# Changing a nanobody against a RelE/ParE family toxin

The target was a type II toxin-antitoxin system RelE/ParE family toxin from Sphingobacteriaceae.

Target sequence: MPNTVIISSLAEKELQDSFDWYEEQRIGLGKRFLNQIEASIAAVANNPKSYPVKVGPYRQYVVSTFPFVIVYEYIAEGELVYILHIFHASQSPVKKLRRR

Starting nanobody: QLQLVESGGGLVQAGGSLRLSCTASGFPRTMGWFRQGPGKEREFVASINVDDGSTYYADSVKGRFTISRDNAKNTLYLQMNSLKSEDTAVYYCAANLLKGFGSPANPEIWFYWGKGTRVTVSS

In silico complex, binder last:
């Protein structure tokens, strides 16, 4: 059974905001951003323990093409990857981990 | 911002048919239908992945309902045939910006919801 991925409402809003911003810069750039985020989440789901634990139970995946970080928790009992944040790499990790 | 608007609900006799529509404003990668009958929990009906067109159905509707999408119009459809009284419900369109990564039957993975359209099947 592959790992189940759940994306928090906060991460979903961060995706929508970032998509809108990239589309404002150039039509089609937001779509390329979403494609890279999807690939990154798939990589996390396939190997959820492969990326560093940074704060408490939370791990970080650095997106290779866009300056973004995916913050997630792996809950082994449920084979569950919980995506908490998808934020711009210049933002504070502590501030992001306190948001819901 | 992604917004979903359903239409096509109404009153229909058992054995009849209805077609529901859901127009999306945005770029969803996964879309689906849920329903909530009187006094019941919201339940999965059907979903479609936008990129490859793959579909999933709840067992209770297989063979009677067909989900489809017009990519040019960004519109999701649910063709409901051989309607039964137990199909009476408010039908909700749901969508996500990303492909589904879990069971489509789990409402927790769906972030964008329409306001619903009522379907009443009379005997």
């Amino acid at each position: 059974m592959p790992n189940t991925v759940i994306i928090s409402s906060l991460a979903e809003k961060e995706l929508q905001d970032s998509f809108d911003w990239y589309e404002e810069q150039r039509i089609g750039l937001g779509k390329r951003f979403l494609n890279q985020i999807e690939a990154s989440i798939a990589a996390v789901a396939n190997n959820p323990k492969s990326y560093p634990v940074k704060v408490g139970p939370y791990r970080q995946y650095v997106v290779s093409t866009f300056p973004f970080v995916i913050v997630y928790e792996y809950i082994a009992e449920g084979e569950l990857v919980y995506i908490l944040h998808i934020f711009h790499a210049s933002q504070s990790p502590v501030k992001k981990l306190r948001r819901r | 911002q992604l917004q979903l608007v359903e239409s096509g609900g109404g009153l229909v006799q058992a054995g009849g048919s209805l077609r529901l529509s859901c127009t999306a404003s945005g770029f969803p990668r996964t879309m689906g239908w849920f329903r909530q009958g009187p006094g019941k929990e919201r339940e999965f009906v059907a979903s479609i992945n936008v990129d490859d067109g793959s579909t999933y159905y709840a067992d209770s509707v297989k063979g009677r309902f067909t989900i489809s999408r017009d990519n040019a119009k960004n519109t999701l459809y649910l063709q409901m045939n051989s309607l039964k009284s137990e199909d009476t419900a408010v039908y909700y369109c749901a969508a996500n910006l990303l492909k589904g990564f879990g069971s489509p039957a789990n409402p927790e993975i769906w972030f964008y919801w329409g306001k619903g359209t009522r379907v009443t099947v009379s005997s």

Nothing here was measured experimentally: all structures and binding effects were computational predictions.

## Leucine in place of Ile109

The nanobody's Ile109 (numbered sequentially along the chain) only grazed the target's Val5 and Ile6. Leucine seemed to leave predicted affinity where it was, so the starting design remained the incumbent, the best so far. The variant was modelled in a different pose, with Leu109 against target Lys31, which made the side chains hard to compare.

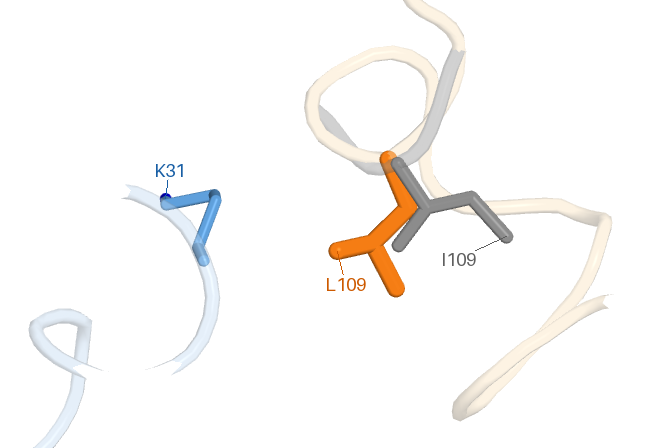
Leucine (orange) in place of Ile109 (gray) near target Lys31 (blue), with the old binder laid onto the new pose. These views use one predicted model apiece and draw its polar contacts as dashes; the text counts only contacts that most of the models share.

## Arginine in place of Lys99

Lys99 rested against the target's Glu38 and made a backbone hydrogen bond to it. What arginine did to predicted binding was leave it as it was, and the change was not kept. Arg99 preserved those contacts and added a salt bridge to Glu38, whose benefit may have been offset by the cost of shedding water.

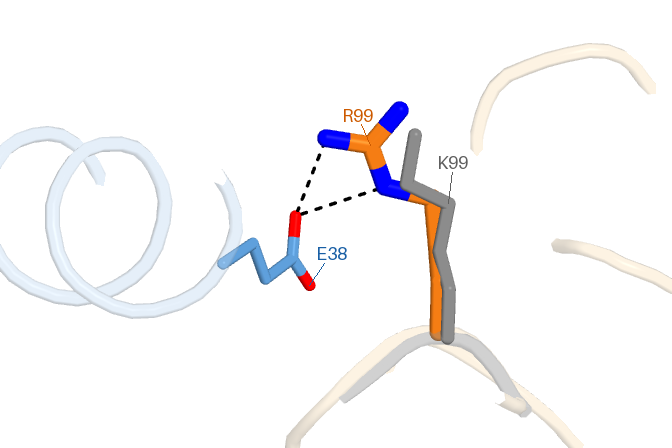
Arginine in place of Lys99, beside target Glu38.

## Glutamine in place of Arg29

Arg29 formed a hydrogen bond to the target's Asn35 and a salt bridge with its Glu38. The modelled interaction of the glutamine variant lost strength against the incumbent. No reliable pose emerged, but neutral glutamine cannot form a salt bridge, so the missing charge was a plausible cause.

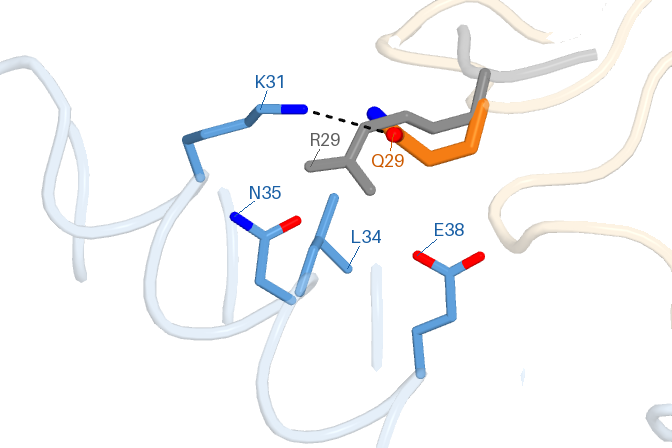
Glutamine in place of Arg29, with target Lys31, Leu34, Asn35 and Glu38.

## Phenylalanine in place of Leu98

Leu98 nestled against the target's helical residues Leu15, Leu34 and Glu38. With phenylalanine there, the predicted interaction was undermined. The variant could not be placed with confidence; a rigid ring may have been too bulky for a space that suited leucine.

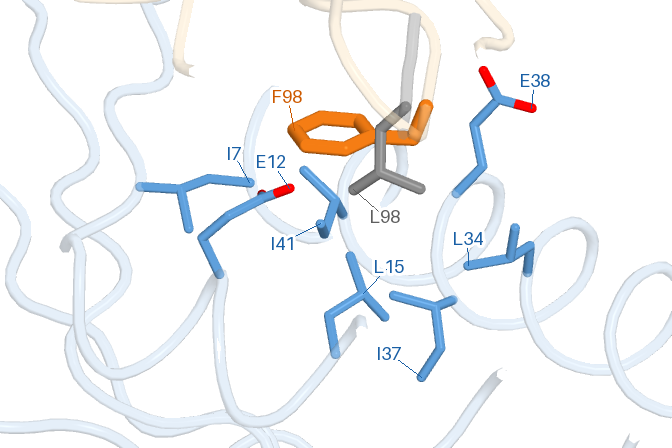
Phenylalanine in place of Leu98, among target residues including Leu15, Leu34 and Glu38.

## Arginine in place of Leu98

Arginine was next tried at the same contact with target Leu15, Leu34 and Glu38. It appeared to leave predicted affinity lower than the incumbent's. The pose was again uncertain, though burying a charge beside the target's leucines probably cost more than nearby Glu38 could repay.

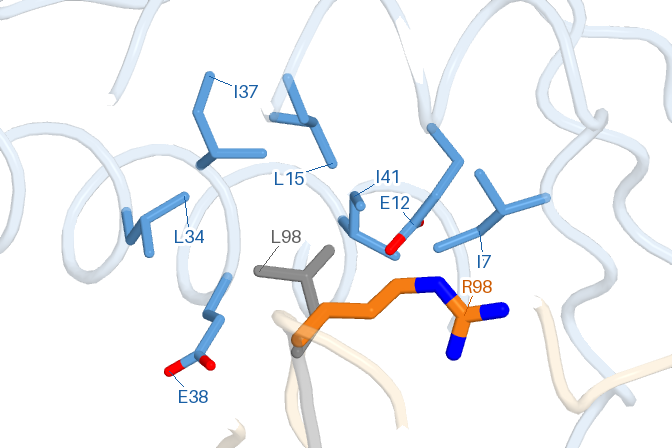
Arginine in place of Leu98, laid onto the earlier pose near target Leu15, Leu34 and Glu38.

## Alanine in place of Pro28

Pro28 had no lasting contact with the target. What alanine did to predicted binding was strengthen it greatly, and this variant became the incumbent. Ala28 made no steady contact either, but the binder's Arg29 now leaned on target Glu38, and its Leu97 reached target Leu34. Proline restricts the backbone, so removing it may have let the loop settle into a better fit.

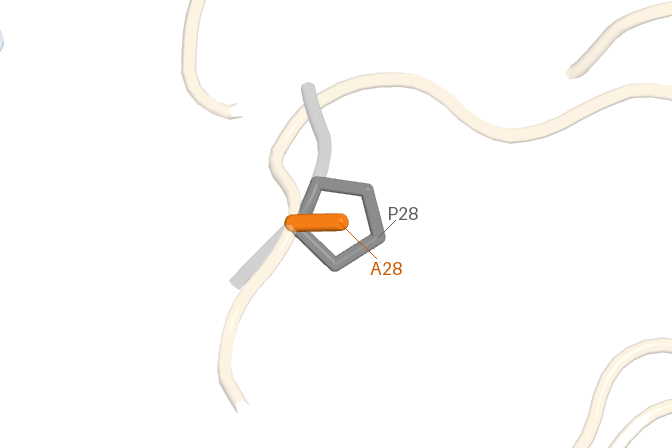
Alanine in place of Pro28, with no target residue near enough to draw.

## Aspartate in place of Leu97, glutamine in place of Phe101, tyrosine in place of Phe111

Leu97 touched target Leu15, Gln16 and Leu34, while Phe111 touched target Ser9 and Glu12. Phe101 lay against target Val5, Glu38 and Ile41, its backbone hydrogen-bonded to that of Val5. The variant's computed interaction lost a great deal of strength against the incumbent. It had no dependable pose. Putting polar groups against hydrophobic surfaces was a likely cause, though no single change could be blamed.

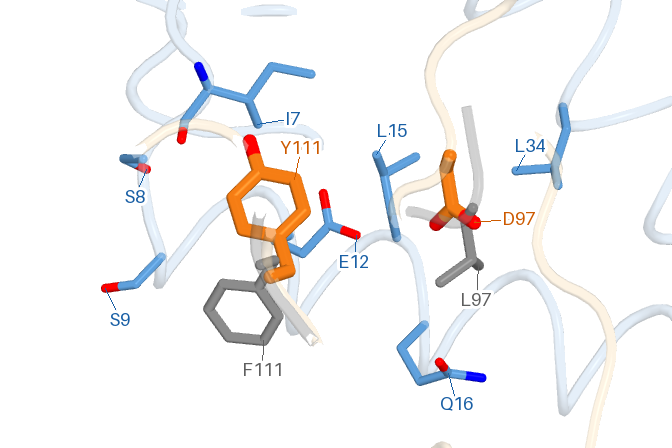
Tyrosine in place of Phe111 and aspartate in place of Leu97, laid onto the earlier pose near target Ser9, Glu12, Leu15, Gln16 and Leu34.

## Tyrosine in place of Arg29 and Leu98, arginine in place of Phe111

Arg29 engaged target Asn35 and Glu38, Leu98 met target Leu15, Leu34 and Glu38, and Phe111 covered target Ser9 and Glu12. Due to these changes, the predicted interaction was severely undermined. The new contacts could not be established. Lost charge at position 29 and extra bulk at 98 would both fit the earlier single changes.

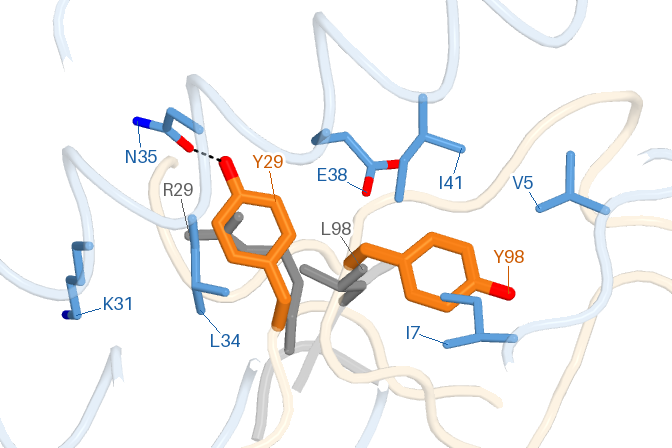
Tyrosine in place of both Leu98 and Arg29, near target Leu34, Asn35 and Glu38.

## Phenylalanine in place of Lys99, tyrosine in place of Phe101, lysine in place of Phe111

Lys99 lay along target Glu38, Phe101 against target Val5, Glu38 and Ile41, and Phe111 against target Ser9 and Glu12. Together the changes seemed to leave predicted affinity lower.

Phe99 kept only the backbone hydrogen bond, and Tyr101 traded target Glu38 for Ala42. Lys111 touched target Ile7 and Glu12 and hydrogen-bonded to the Ile7 backbone, while the binder's Leu97 lost target Leu34. Looser packing around Glu38 may have outweighed the new contacts.

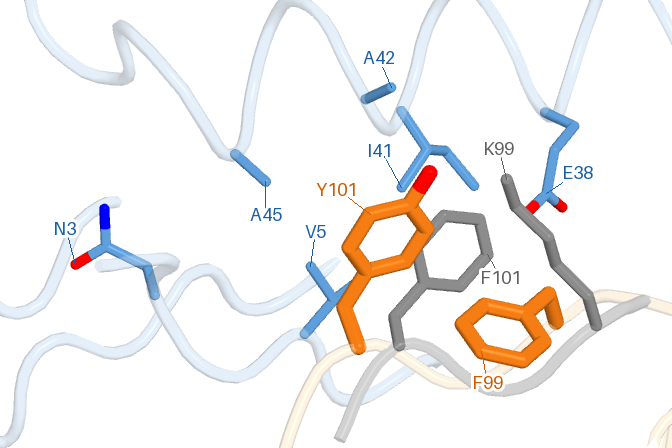
Tyrosine in place of Phe101 and phenylalanine in place of Lys99, near target Val5, Glu38, Ile41 and Ala42.

## Aspartate in place of Asn49, arginine in place of Lys99, isoleucine in place of Gly100

Of these binder residues, only Lys99 consistently touched the target, at Glu38. The variant's modelled interaction gained strength over the incumbent, and all three changes were carried forward.

Arg99 kept lysine's contacts, while Asp49 and Ile100 made no steady ones. The binder's Asp51 gained a salt bridge with target Lys31, although Arg29 lost its hydrogen bond to target Asn35 and its packing against Glu38, and Leu97 lost target Leu34. Since arginine alone had made no difference earlier, the combination may have acted by reshaping the loops.

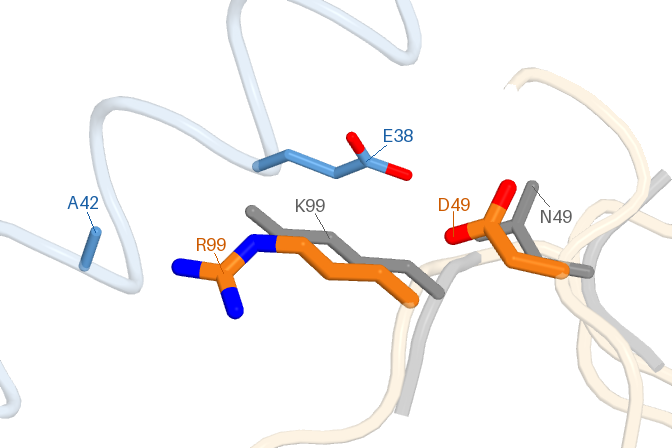
Arginine in place of Lys99 and aspartate in place of Asn49, with target Glu38 and Ala42.

## Phenylalanine in place of Arg99, tyrosine in place of Phe101, lysine in place of Phe111

In the new incumbent, Arg99 met target Glu38, Phe101 met target Val5, Glu38, Ile41 and Ala42, and Phe111 met target Ser9 and Glu12. What these changes did to predicted binding was weaken it. Tyr101 reached target Ala45, Lys111 bonded to the backbone of target Ile7, and the binder's Gln1 touched target Gln16. Yet positions 99 and 101 again stopped packing against Glu38, suggesting that this packing mattered.

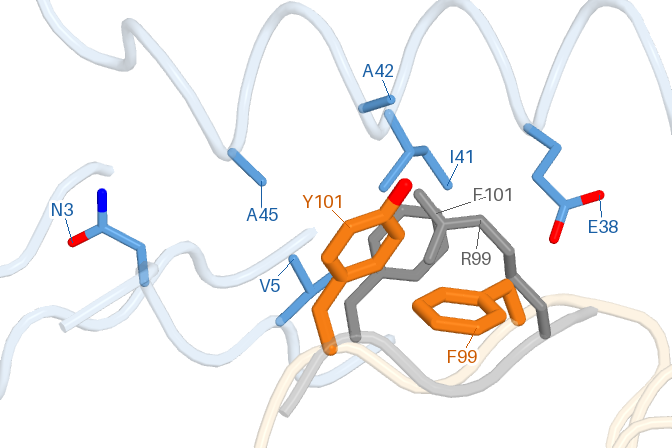
Tyrosine in place of Phe101 and phenylalanine in place of Arg99, near target Val5, Glu38, Ile41 and Ala45.

## Asparagine in place of Phe111

The ring of Phe111 sat on the target's Ser9 and Glu12. Due to asparagine, the predicted interaction was reinforced, giving a new incumbent. Asn111 still touched Glu12 and added a hydrogen bond to the backbone of target Ile7. A small amide probably suited this polar patch better than a ring unable to satisfy backbone groups.

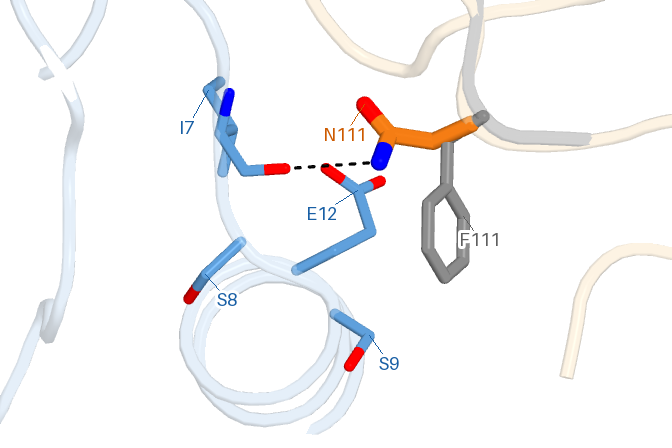
Asparagine in place of Phe111, with target Ile7, Ser8, Ser9 and Glu12.

## Serine in place of Asp51 and Asn111, tyrosine in place of Phe101

Asp51 paired with target Lys31, Asn111 bonded to target Ile7, and Phe101 touched target Val5, Glu38, Ile41 and Ala42. The changes appeared to leave computed affinity lower. Tyr101 and Ser111 made hydrogen bonds to target Glu38 and Glu12, respectively. These apparently could not make up for losing the Lys31 salt bridge, the Ile7 bond and the contact between binder Phe27 and target Phe19.

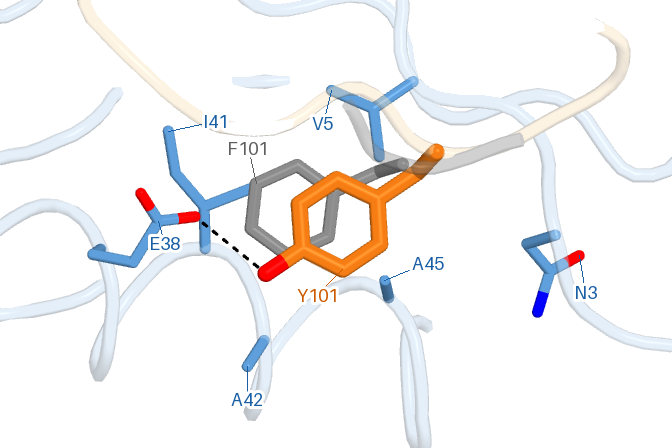
Tyrosine in place of Phe101, near target Val5, Glu38, Ile41, Ala42 and Ala45.

## Phenylalanine in place of Leu97

In this incumbent, Leu97 lay against target Leu15, Gln16 and Leu34. The phenylalanine variant's predicted interaction lost strength by comparison. The ring kept those neighbors and added target Phe19, while the binder's Phe27 lost target Lys31. The larger side chain may have crowded its surroundings.

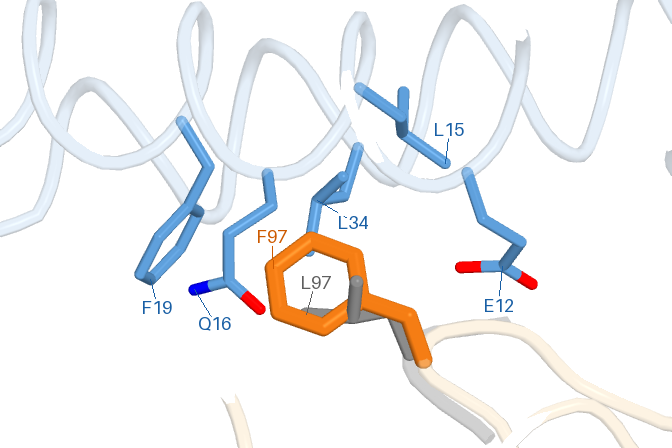
Phenylalanine in place of Leu97, near target Leu15, Gln16, Phe19 and Leu34.

## Glycine in place of Asp52

Asp52 had no persistent partner on the target. The effect of glycine on predicted binding was to leave it about the same, and the incumbent stood. The binder's Asp51 lost its salt bridge with target Lys31, and Leu98 drew away from target Glu38. The contacts did not explain why these losses were tolerated.

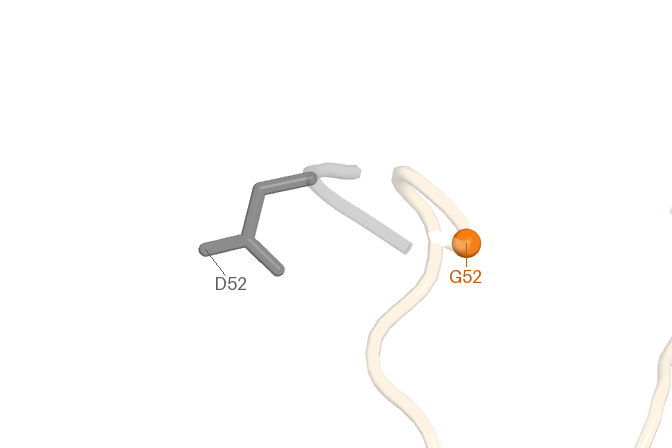
Glycine in place of Asp52, with the old binder laid onto the new pose and no target residue close enough to show.

## Histidine in place of Asp51, asparagine in place of Leu98, isoleucine in place of Glu108

Asp51 paired with target Lys31, Leu98 met target Leu15, Leu34 and Glu38, and Glu108 just brushed target Ile6. The variant's modelled interaction lost strength against the incumbent.

Ile108 settled against Ile6, and Asn98 hydrogen-bonded to the Leu34 backbone. However, leucine's packing, the salt bridge and the backbone bond from binder Arg99 to Glu38 all disappeared. Losing Leu98 probably contributed, given the other changes there.

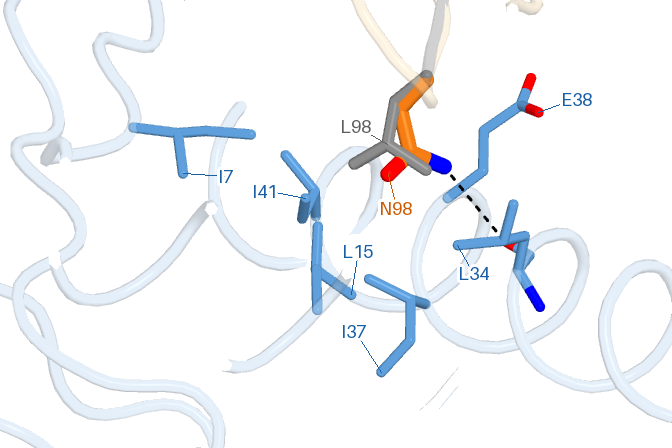
Asparagine in place of Leu98, among target residues including Leu15, Leu34 and Glu38.

## Methionine in place of Phe27

Phe27 rested on target Phe19, Lys31 and Leu34. With methionine, the predicted interaction was undisturbed, and the incumbent kept phenylalanine. Met27 retained Phe19 and Leu34, suggesting that hydrophobic contact mattered more here than an aromatic ring.

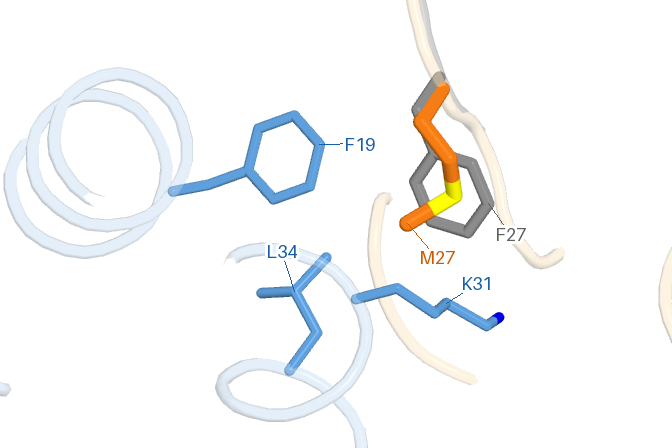
Methionine in place of Phe27, with target Phe19, Lys31 and Leu34.

## Tyrosine in place of Leu97

Leu97 still touched target Leu15, Gln16 and Leu34. Tyrosine seemed to leave predicted affinity lower. It kept those contacts, and binder Gln1 reached target Gln16, but Asn111 lost its bond to the backbone of target Ile7. As with phenylalanine, fitting a ring here may have displaced other parts of the binder.

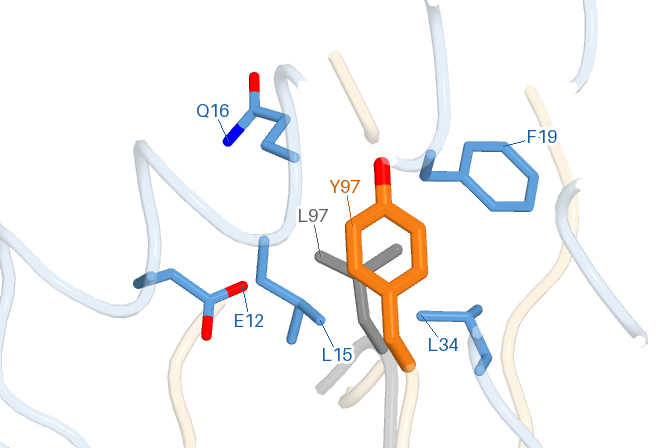
Tyrosine in place of Leu97, near target Leu15, Gln16, Phe19 and Leu34.

## The final design and what the target favors

The best design carried alanine in place of Pro28, aspartate in place of Asn49, arginine in place of Lys99, isoleucine in place of Gly100 and asparagine in place of Phe111. It was predicted to bind far better than the start, with a confidently modelled interface.

Final nanobody: QLQLVESGGGLVQAGGSLRLSCTASGFARTMGWFRQGPGKEREFVASIDVDDGSTYYADSVKGRFTISRDNAKNTLYLQMNSLKSEDTAVYYCAANLLRIFGSPANPEIWNYWGKGTRVTVSS

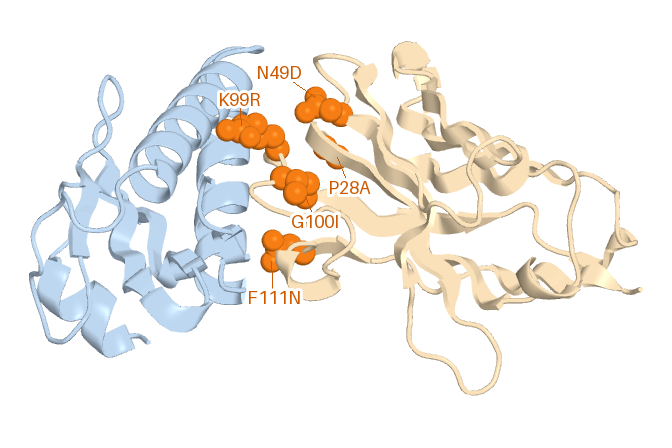
The final complex, with the target pale blue, the binder pale orange and the changed side chains as orange spheres.

The predictions favored a hydrophobic center: binder Leu97 and Leu98 against target Leu15 and Leu34, and phenylalanine or methionine at position 27 against target Phe19. The binder's Phe101 extended it, covering target Val5 and Ile41 and pairing with the Val5 backbone.

Around that center they favored polar partners: Arg29 and either lysine or arginine at 99 for target Glu38, and asparagine at 111 for the backbone of target Ile7. Binder Tyr112, never varied, hydrogen-bonded to target Glu12 and Gln16, while Asp51 made an apparently dispensable salt bridge with target Lys31. Positions without steady contacts mattered too, most clearly alanine at 28.

The predictions argued against aromatic rings at 97 or 98, arginine at 98 and loss of the charge at 29. Polar replacements for Phe101, aspartate at 97, asparagine at 98 and phenylalanine at 99 also fared poorly, although each was tried only alongside other changes.